# Antibody mutations at the surface of an actinomycete carrier domain

The target is a carrier domain-containing protein from Actinomycetes.

Target sequence: MSELTDTTASPVPSVPQEPAKDLVVEYLLAKRPELGTIDPDYDLIDNRVLDSLGFVNFLYVLEEQTGREIALEEVSPEDFRTLRRIRARFFDGE

Starting antibody Fv, numbered sequentially along each chain: VH: QVQLQESGPGLVKPSQTLSLTCSFSGFLLWVDLAGIGWIRQPSGKGLEWLAYIDWPGPKQYNPSLKSRLTISKDTSKNQVSLKITSVTAADTAVYFCARAIELYYDYWGQGTLVTVSS VL: DIQMTQSTSSLSASVGDRVTITCRASQRIDGRLAWYQQKPGKAVKLLIYYASNLQSGVPSRFSGSGSGTDYTLTISSLQQEDFATYFCQQFNGDGSTFGQGTKLEIK

The two are predicted to dock like this:
């Protein structure tokens, strides 16, 4: 009985969390192409990848990739400091 | 209502450090995606941009003054501070703080006069 | 460093006149320009952002235009309360600079 109770109704587990195209990474590299790749622990805020100029566009990209609307009152700037933090907060399990 | 108010020492002697505080209300830096900038105006002259601090923490400084400027924020107090070291008479001005959306300033304080005199 | 030039430091006009104030950037700024109004004893007021967008609460007689390096602020029919000093500001990502200002005086 309990093995059949997938009651958490997690629509994400039906597909591996392997983006064929990572819209967030693509956006960040388009903004800073000289980086080539982005280390998951690279500080996006201190390195001015994320700042006031264009942050709303970044939010649109993140919402498109995750399918969720982000309420700024419920998050903090630290949730966006690195790709690791962004993925932990917005992609799964958060 | 968005409000900003500058406070400062009024009079500062040459070679001292000038400390200014911007106290603001009616918005939050993070939730409103806002920053704070400092602009000064010597008597009878134009506006000179000094510094900006963004809601996530990054800072910008006027390059000609950068070695003397420090901007910082205390989000728990809704305050932003500016320090200018080694002041001279050329630093005598009215000092404004202003709210930035992106990098333009939609609300300004009334300004505070700082005079550098021996 | 991007320098902003307002070639006219003072301009005389009468109520009802159409007034144009110009601002030139030392390099292209891609429309990242704002206009401000300053009156003695009052807070500085944002008029125009991104070269042409009218700030909420600003009368529709104010408009902005321009591209590249050359920008203008236009007041279509000058009112008594419009006599003030006007500043442009670039915000093209590498810090910010203001023009020297243009004082609009009663003729």
């Amino acid at each position: 009985m309990s093995e059949l109770t997938d009651t958490t109704a997690s629509p994400v587990p039906s597909v591996p969390q392997e983006p064929a195209k990572d819209l967030v990474v693509e956006y960040l590299l388009a903004k800073r192409p000289e980086l080539g790749t982005i280390d998951p622990d690279y500080d996006l805020i201190d390195n001015r990848v994320l700042d006031s100029l264009g942050f709303v566009n970044f939010l649109y990209v993140l919402e498109e990739q995750t399918g969720r609307e982000i309420a700024l009152e419920e998050v903090s700037p630290e949730d966006f400091r690195t790709l690791r933090r962004i993925r932990a907060r917005f992609f799964d399990g958060e | 209502q968005v409000q900003l108010q500058e406070s400062g020492p009024g009079l500062v002697k040459p070679s001292q450090t000038l400390s200014l505080t911007c106290s603001f209300s009616g918005f939050l830096l993070w939730v409103d995606l806002a920053g704070i900038g400092w602009i000064r105006q010597p008597s009878g002259k134009g506006l000179e941009w000094l510094a900006y601090i963004d809601w996530p923490g990054p800072k910008q400084y006027n390059p000609s003054l950068k070695s003397r400027l420090t901007i910082s924020k205390d989000t728990s107090k809704n305050q932003v501070s500016l320090k200018i070291t080694s002041v001279t008479a050329a630093d005598t001005a009215v000092y404004f703080c202003a709210r930035a959306i992106e990098l333009y300033y939609d609300y300004w304080g009334q300004g505070t006069l700082v005079t550098v005199s021996s | 460093d991007i320098q902003m030039t307002q070639s006219t430091s003072s301009l005389s006009a009468s109520v009802g006149d159409r007034v144009t104030i110009t601002c030139r950037a030392s390099q292209r700024i891609d429309g990242r320009l704002a206009w401000y109004q300053q009156k003695p004893g009052k807070a500085v007021k944002l008029l125009i952002y991104y070269a042409s967008n009218l700030q909420s609460g600003v009368p529709s007689r104010f408009s902005g235009s321009g591209s590249g390096t050359d920008y203008t602020l236009t007041i279509s029919s000058l009112q008594q309360e419009d006599f003030a000093t006007y500043f442009c500001q670039q915000f093209n990502g590498d810090g910010s600079t203001f023009g020297q200002g243009t004082k609009l005086e009663i003729k």

All structures and binding effects described here come from computation, and only experiments could confirm them.

## The VH CDR-H1 and CDR-H2 loops

Step 1 is VH W55F, and the modelled interface deteriorates. In the starting design, this CDR-H2 tryptophan hydrogen-bonds to target S52 and lies against target F55 and P77. Phenylalanine is smaller and has no side-chain donor, which may explain the loss, though the variant cannot be placed reliably on the target. The starting design remains the incumbent, the best design so far and the basis for the next mutation.

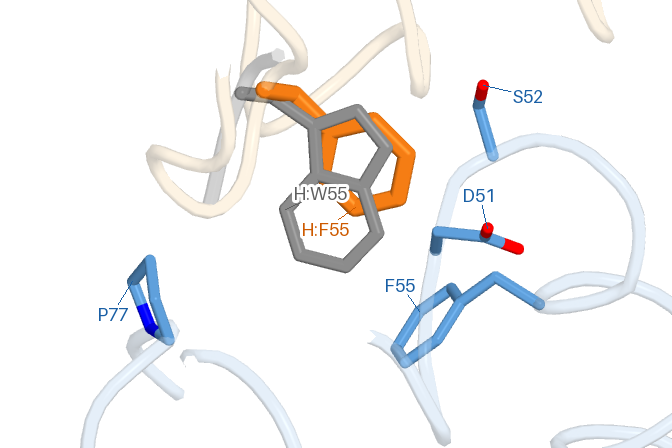
VH W55F near target D51, S52, F55 and P77, with the old side chain in gray, the new one in orange and target residues in blue. The close-ups each come from a single predicted structure, whose polar contacts are dashed; some don't hold up in repeat predictions, and the text doesn't count them.

With VH W30L, step 2, the modelled interface deteriorates sharply. VH W30, in CDR-H1, nestles among target F55, L72, V75, S76, P77 and F80 and hydrogen-bonds to the backbone of L72 and V75. The leucine variant has no dependable pose. Leucine is hydrophobic too, but probably cannot cover this patch as the broad, flat indole ring does.

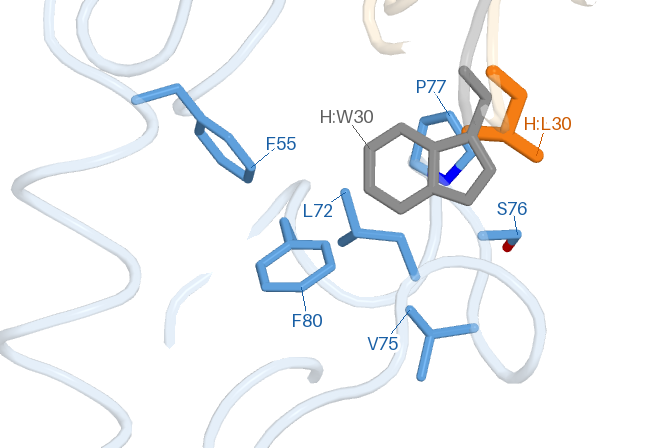
VH W30L laid onto the earlier design's pose, beside target F55, L72, V75, S76, P77 and F80.

Step 3 makes the neighbouring mutation VH V31Y, and the modelled interface deteriorates. The compact valine rests against target E73, whereas the contacts of the tyrosine are uncertain. A large ring may be hard to accommodate here, and the incumbent keeps valine.

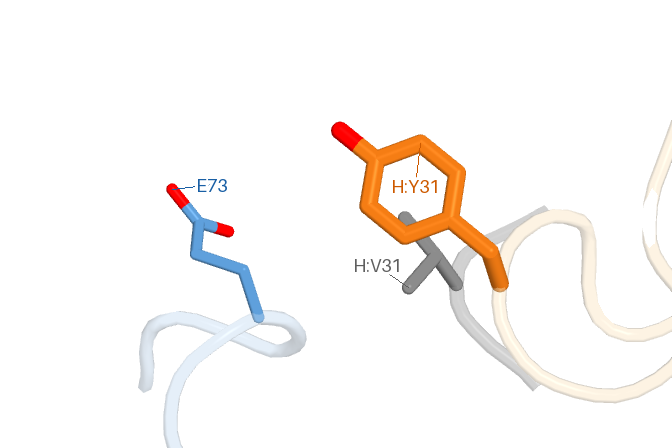
VH V31Y beside target E73.

In step 4, VH W55Y, the modelled interface deteriorates severely. Tyrosine has a hydroxyl that could in principle replace the tryptophan's hydrogen bond to target S52, yet no reliable pose emerges. Since both smaller aromatics lose ground, the size and shape of the indole probably matter more than simply having a ring and a donor.

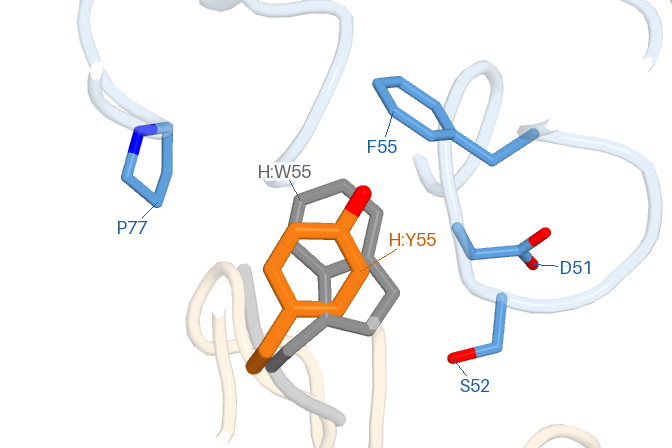
VH W55Y superimposed on the earlier design's pose, with target D51, S52, F55 and P77.

Step 5 tries VH D54Q, under which the modelled interface deteriorates. The aspartate sits close to the like charge of target D51, but it also touches target S52 and hydrogen-bonds to its side chain and backbone. Glutamine removes the charge and lengthens the side chain. Its placement is unresolved, but a plausible reading is that the close fit to S52 is worth more than relief from repulsion.

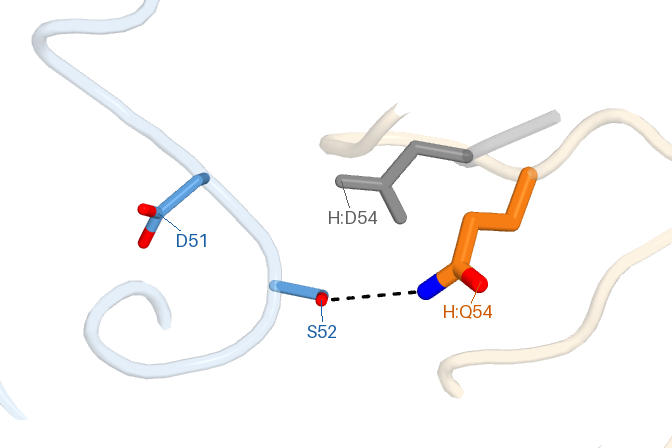
VH D54Q next to target D51 and S52.

VH P56F follows in step 6, and the modelled interface deteriorates. Proline touches target I45, and the phenylalanine variant gives no trustworthy arrangement to compare with it. The rigid aromatic ring may be too bulky for the space available. The incumbent is still the starting design.

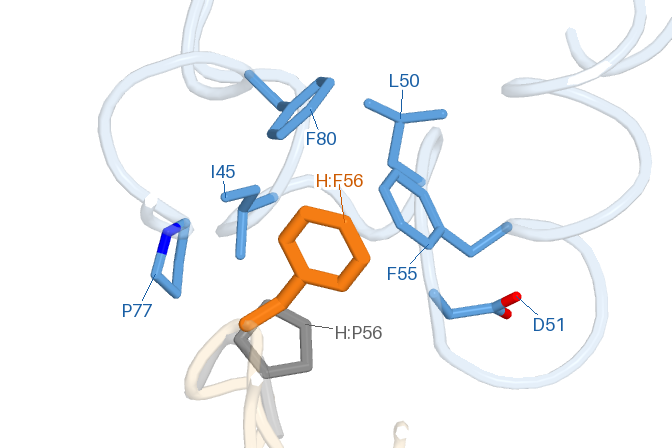
VH P56F among target I45, L50, D51, F55, P77 and F80.

## The target loop around I45, R48 and D51

Step 7 introduces VL G93Q in CDR-L3, and the modelled interface improves. Glycine has no lasting contact with the target. The glutamine hydrogen-bonds to target D51 through its side chain and to target R48 through its backbone. A neutral amide is a good partner for a carboxylate, so these polar links are a likely source of the gain. VL Q93 is carried forward.

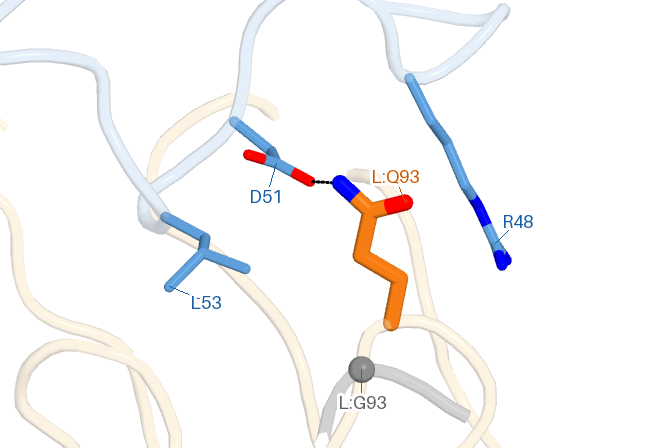
VL G93Q with target R48, D51 and L53.

At step 8, VH P58I, the modelled interface improves greatly. Both proline and isoleucine lean on target I45, and VH D54 actually loses its hydrogen bond to the backbone of target S52, so the contacts alone do not explain the size of the gain. The branched side chain may fit I45 more snugly, or removing proline may let the loop relax. The incumbent now carries VH I58 and VL Q93.

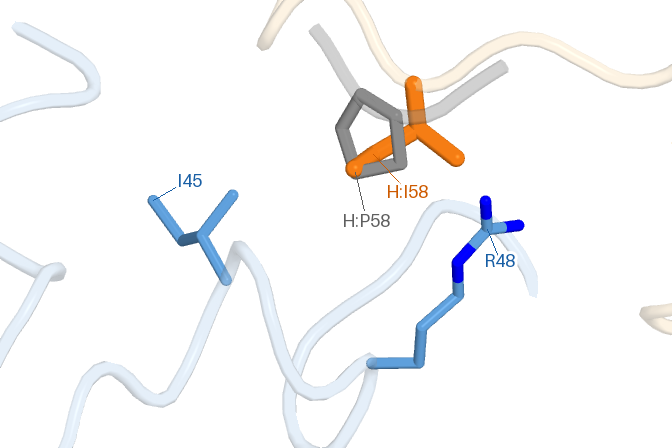
VH P58I beside target I45 and R48.

## Around target S52 and F55

Step 9 shortens a CDR-H3 side chain with VH E102D, and the modelled interface deteriorates markedly. Glutamate and aspartate have the same charge, and both only graze target S52, L53 and G54. The contacts leave the result unexplained, a reminder that a conservative mutation at the rim can carry a large predicted cost.

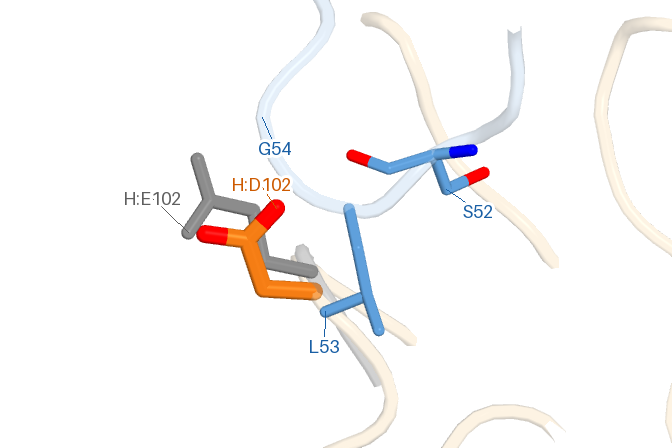
VH E102D near target S52, L53 and G54.

When step 10 makes VH L33M, the modelled interface deteriorates steeply. The leucine sits against target F55 and L72, sharing both with VH W30. The methionine variant cannot be positioned with confidence. Its flexible, unbranched chain may fill this hydrophobic corner less well, and leucine stays.

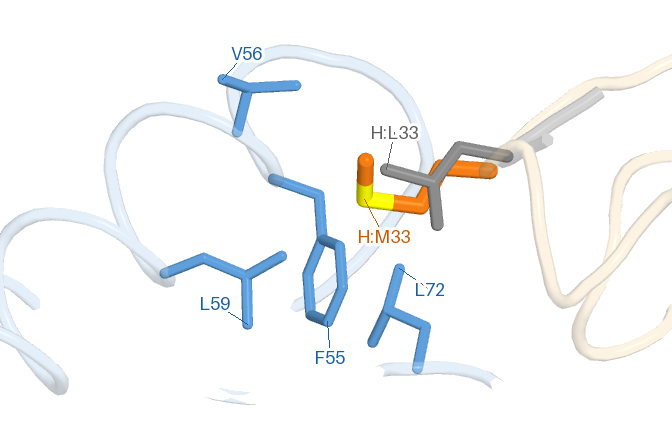
VH L33M with target F55, V56, L59 and L72.

Step 11, VH Y52N, leaves the modelled interface essentially unchanged. Tyrosine hydrogen-bonds to target S52, while the shorter asparagine makes no persistent contact. That bond appears dispensable, perhaps because other CDR-H2 residues also engage the serine. With nothing gained, the incumbent retains tyrosine.

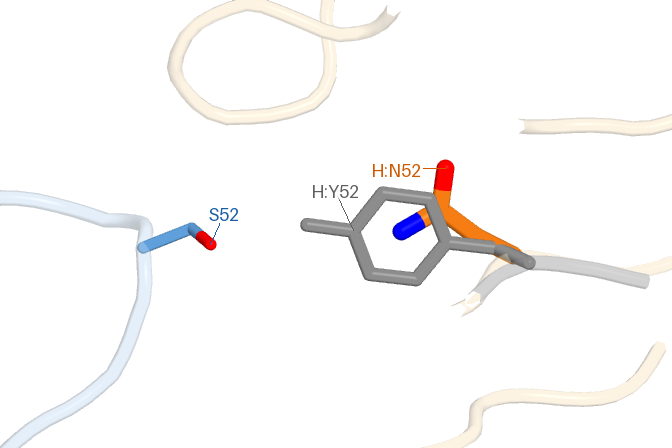
VH Y52N beside target S52.

Step 12 is VH P56L, and the modelled interface improves. Where proline reaches only target I45, leucine also meets target L50, F55 and P77. The surroundings adjust as well: VH Y52 and VH L103 settle against target S52, and VH I58 against target D51. Meanwhile VH W55 loses touch with target P77, and VL Q93 gives up its hydrogen bond to target D51.

The broader hydrophobic contact seems to outweigh those losses. Set beside step 6, which was made on an earlier incumbent, this suggests a space that suits a medium aliphatic side chain better than an aromatic ring. VH L56 joins the incumbent.

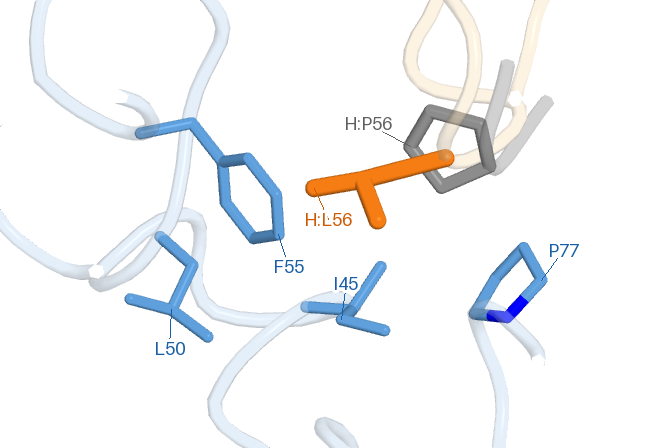
VH P56L among target I45, L50, F55 and P77.

## The patches around target F80 and I45

With VH W30F in step 13, the modelled interface deteriorates. Phenylalanine touches the same target residues as tryptophan, but the hydrogen bonds to the backbone of target L72 and V75 disappear. Elsewhere, VL R32 and VL F91 part from target L53, while VL Q93 gains a backbone hydrogen bond to target R48, a link no longer steady in the incumbent. The result suggests that the polar anchoring of tryptophan matters alongside its packing, though the VL changes may contribute.

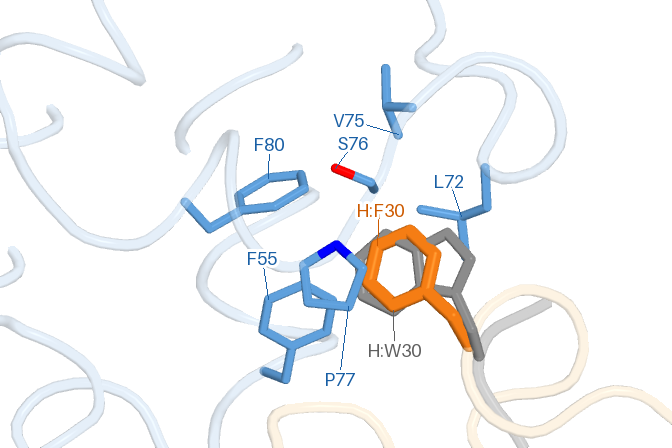
VH W30F surrounded by target F55, L72, V75, S76, P77 and F80.

Step 14 tests VH W30M, and here too the modelled interface deteriorates. Methionine keeps contact with target F55, V75, P77 and F80, but loses L72, S76 and the hydrogen bonds to the target backbone. VH L56 also separates from target L50, and VL R32 from target L53. VL Q93 picks up contacts with target R48, D51 and L53, apparently too little to make up for the thinner coverage.

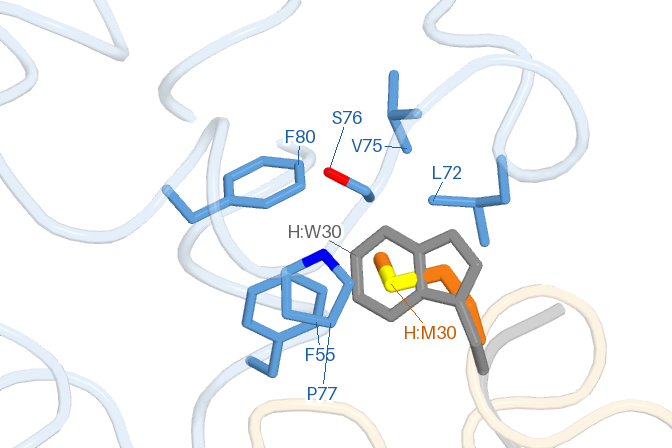
VH W30M with target F55, L72, V75, S76, P77 and F80.

Under VH I58S, step 15, the modelled interface deteriorates. In the incumbent, isoleucine lies across target I45, R48 and D51, whereas serine merely brushes R48. VL F91 loses its contact with target L53, although the backbone of VL Q93 bonds to target R48. Because isoleucine outperforms both serine and proline, its nonpolar bulk probably counts for more than loop freedom alone.

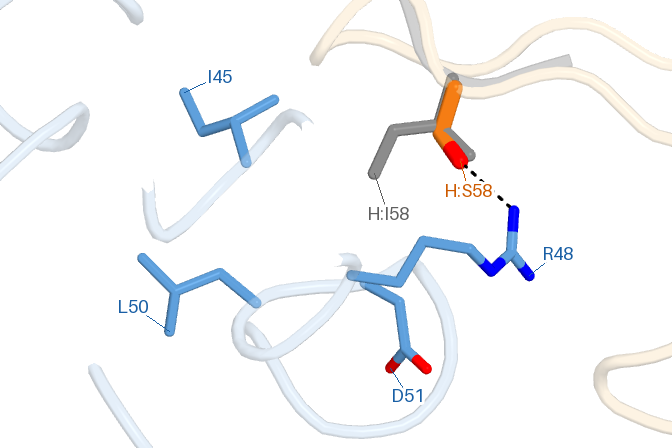
VH I58S near target I45, R48, L50 and D51.

Step 16 brings in VH W30D, and the modelled interface deteriorates drastically. No credible pose replaces the tryptophan's packing and hydrogen bonds. A short, charged side chain is presumably costly to bury among hydrophobic residues, and a carboxylate cannot donate a hydrogen bond to a backbone carbonyl. The incumbent keeps tryptophan.

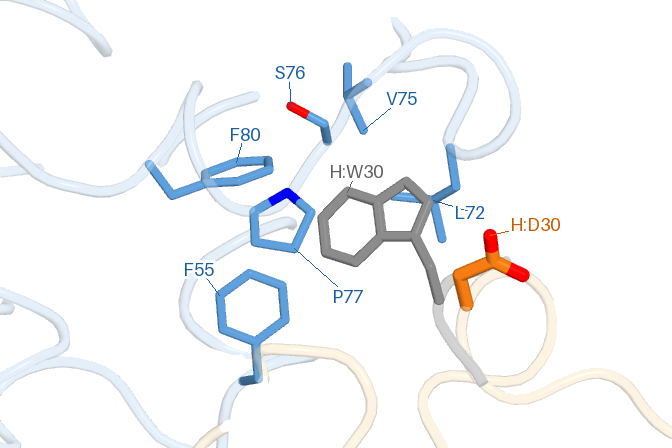
VH W30D amid target F55, L72, V75, S76, P77 and F80.

## The whole interface

The best design overall is the incumbent from step 12, which combines VL G93Q, VH P58I and VH P56L. Its modelled interface improves greatly on that of the starting design and is predicted with confidence.

Final sequence: VH: QVQLQESGPGLVKPSQTLSLTCSFSGFLLWVDLAGIGWIRQPSGKGLEWLAYIDWLGIKQYNPSLKSRLTISKDTSKNQVSLKITSVTAADTAVYFCARAIELYYDYWGQGTLVTVSS VL: DIQMTQSTSSLSASVGDRVTITCRASQRIDGRLAWYQQKPGKAVKLLIYYASNLQSGVPSRFSGSGSGTDYTLTISSLQQEDFATYFCQQFNQDGSTFGQGTKLEIK

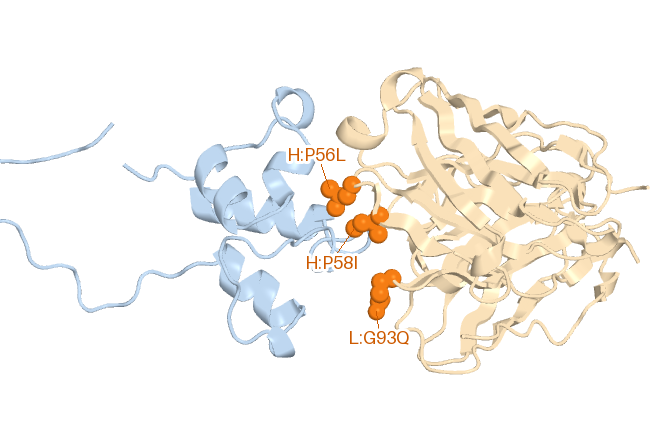
The final complex, with the target in pale blue, the antibody in pale orange and the side chains that differ from the start as orange spheres.

The predictions favor a binder that covers the hydrophobic surface around target F55 with closely fitted VH side chains. In CDR-H1, that means tryptophan at VH 30, which combines broad packing with hydrogen bonds to the target backbone, supported by leucine at VH 33 and a compact valine at VH 31. In CDR-H2, it means tryptophan at VH 55, plus leucine at VH 56 and isoleucine at VH 58 to extend the nonpolar contact over target I45.

Along the target loop from R48 to L53, the predictions favor a short hydrogen-bonding aspartate at VH 54, facing target S52. The backbone of VH K59 bonds to target R48, and VH L103, VL R32 and VL F91 gather around target L53, though no step tests these residues. Glutamine is preferred to glycine at VL 93, even though its contacts vary between models and are not steady in the final one. VH 52 accepts either tyrosine or asparagine.

The changes to avoid, on these predictions, are smaller substitutes for VH W30 or VH W55, aromatic rings at VH 31 or VH 56, and a small polar residue at VH 58. Even the mild-looking VH L33M, VH D54Q and VH E102D are disfavored, which suggests that this target asks for a particular side-chain length and shape as well as suitable chemistry.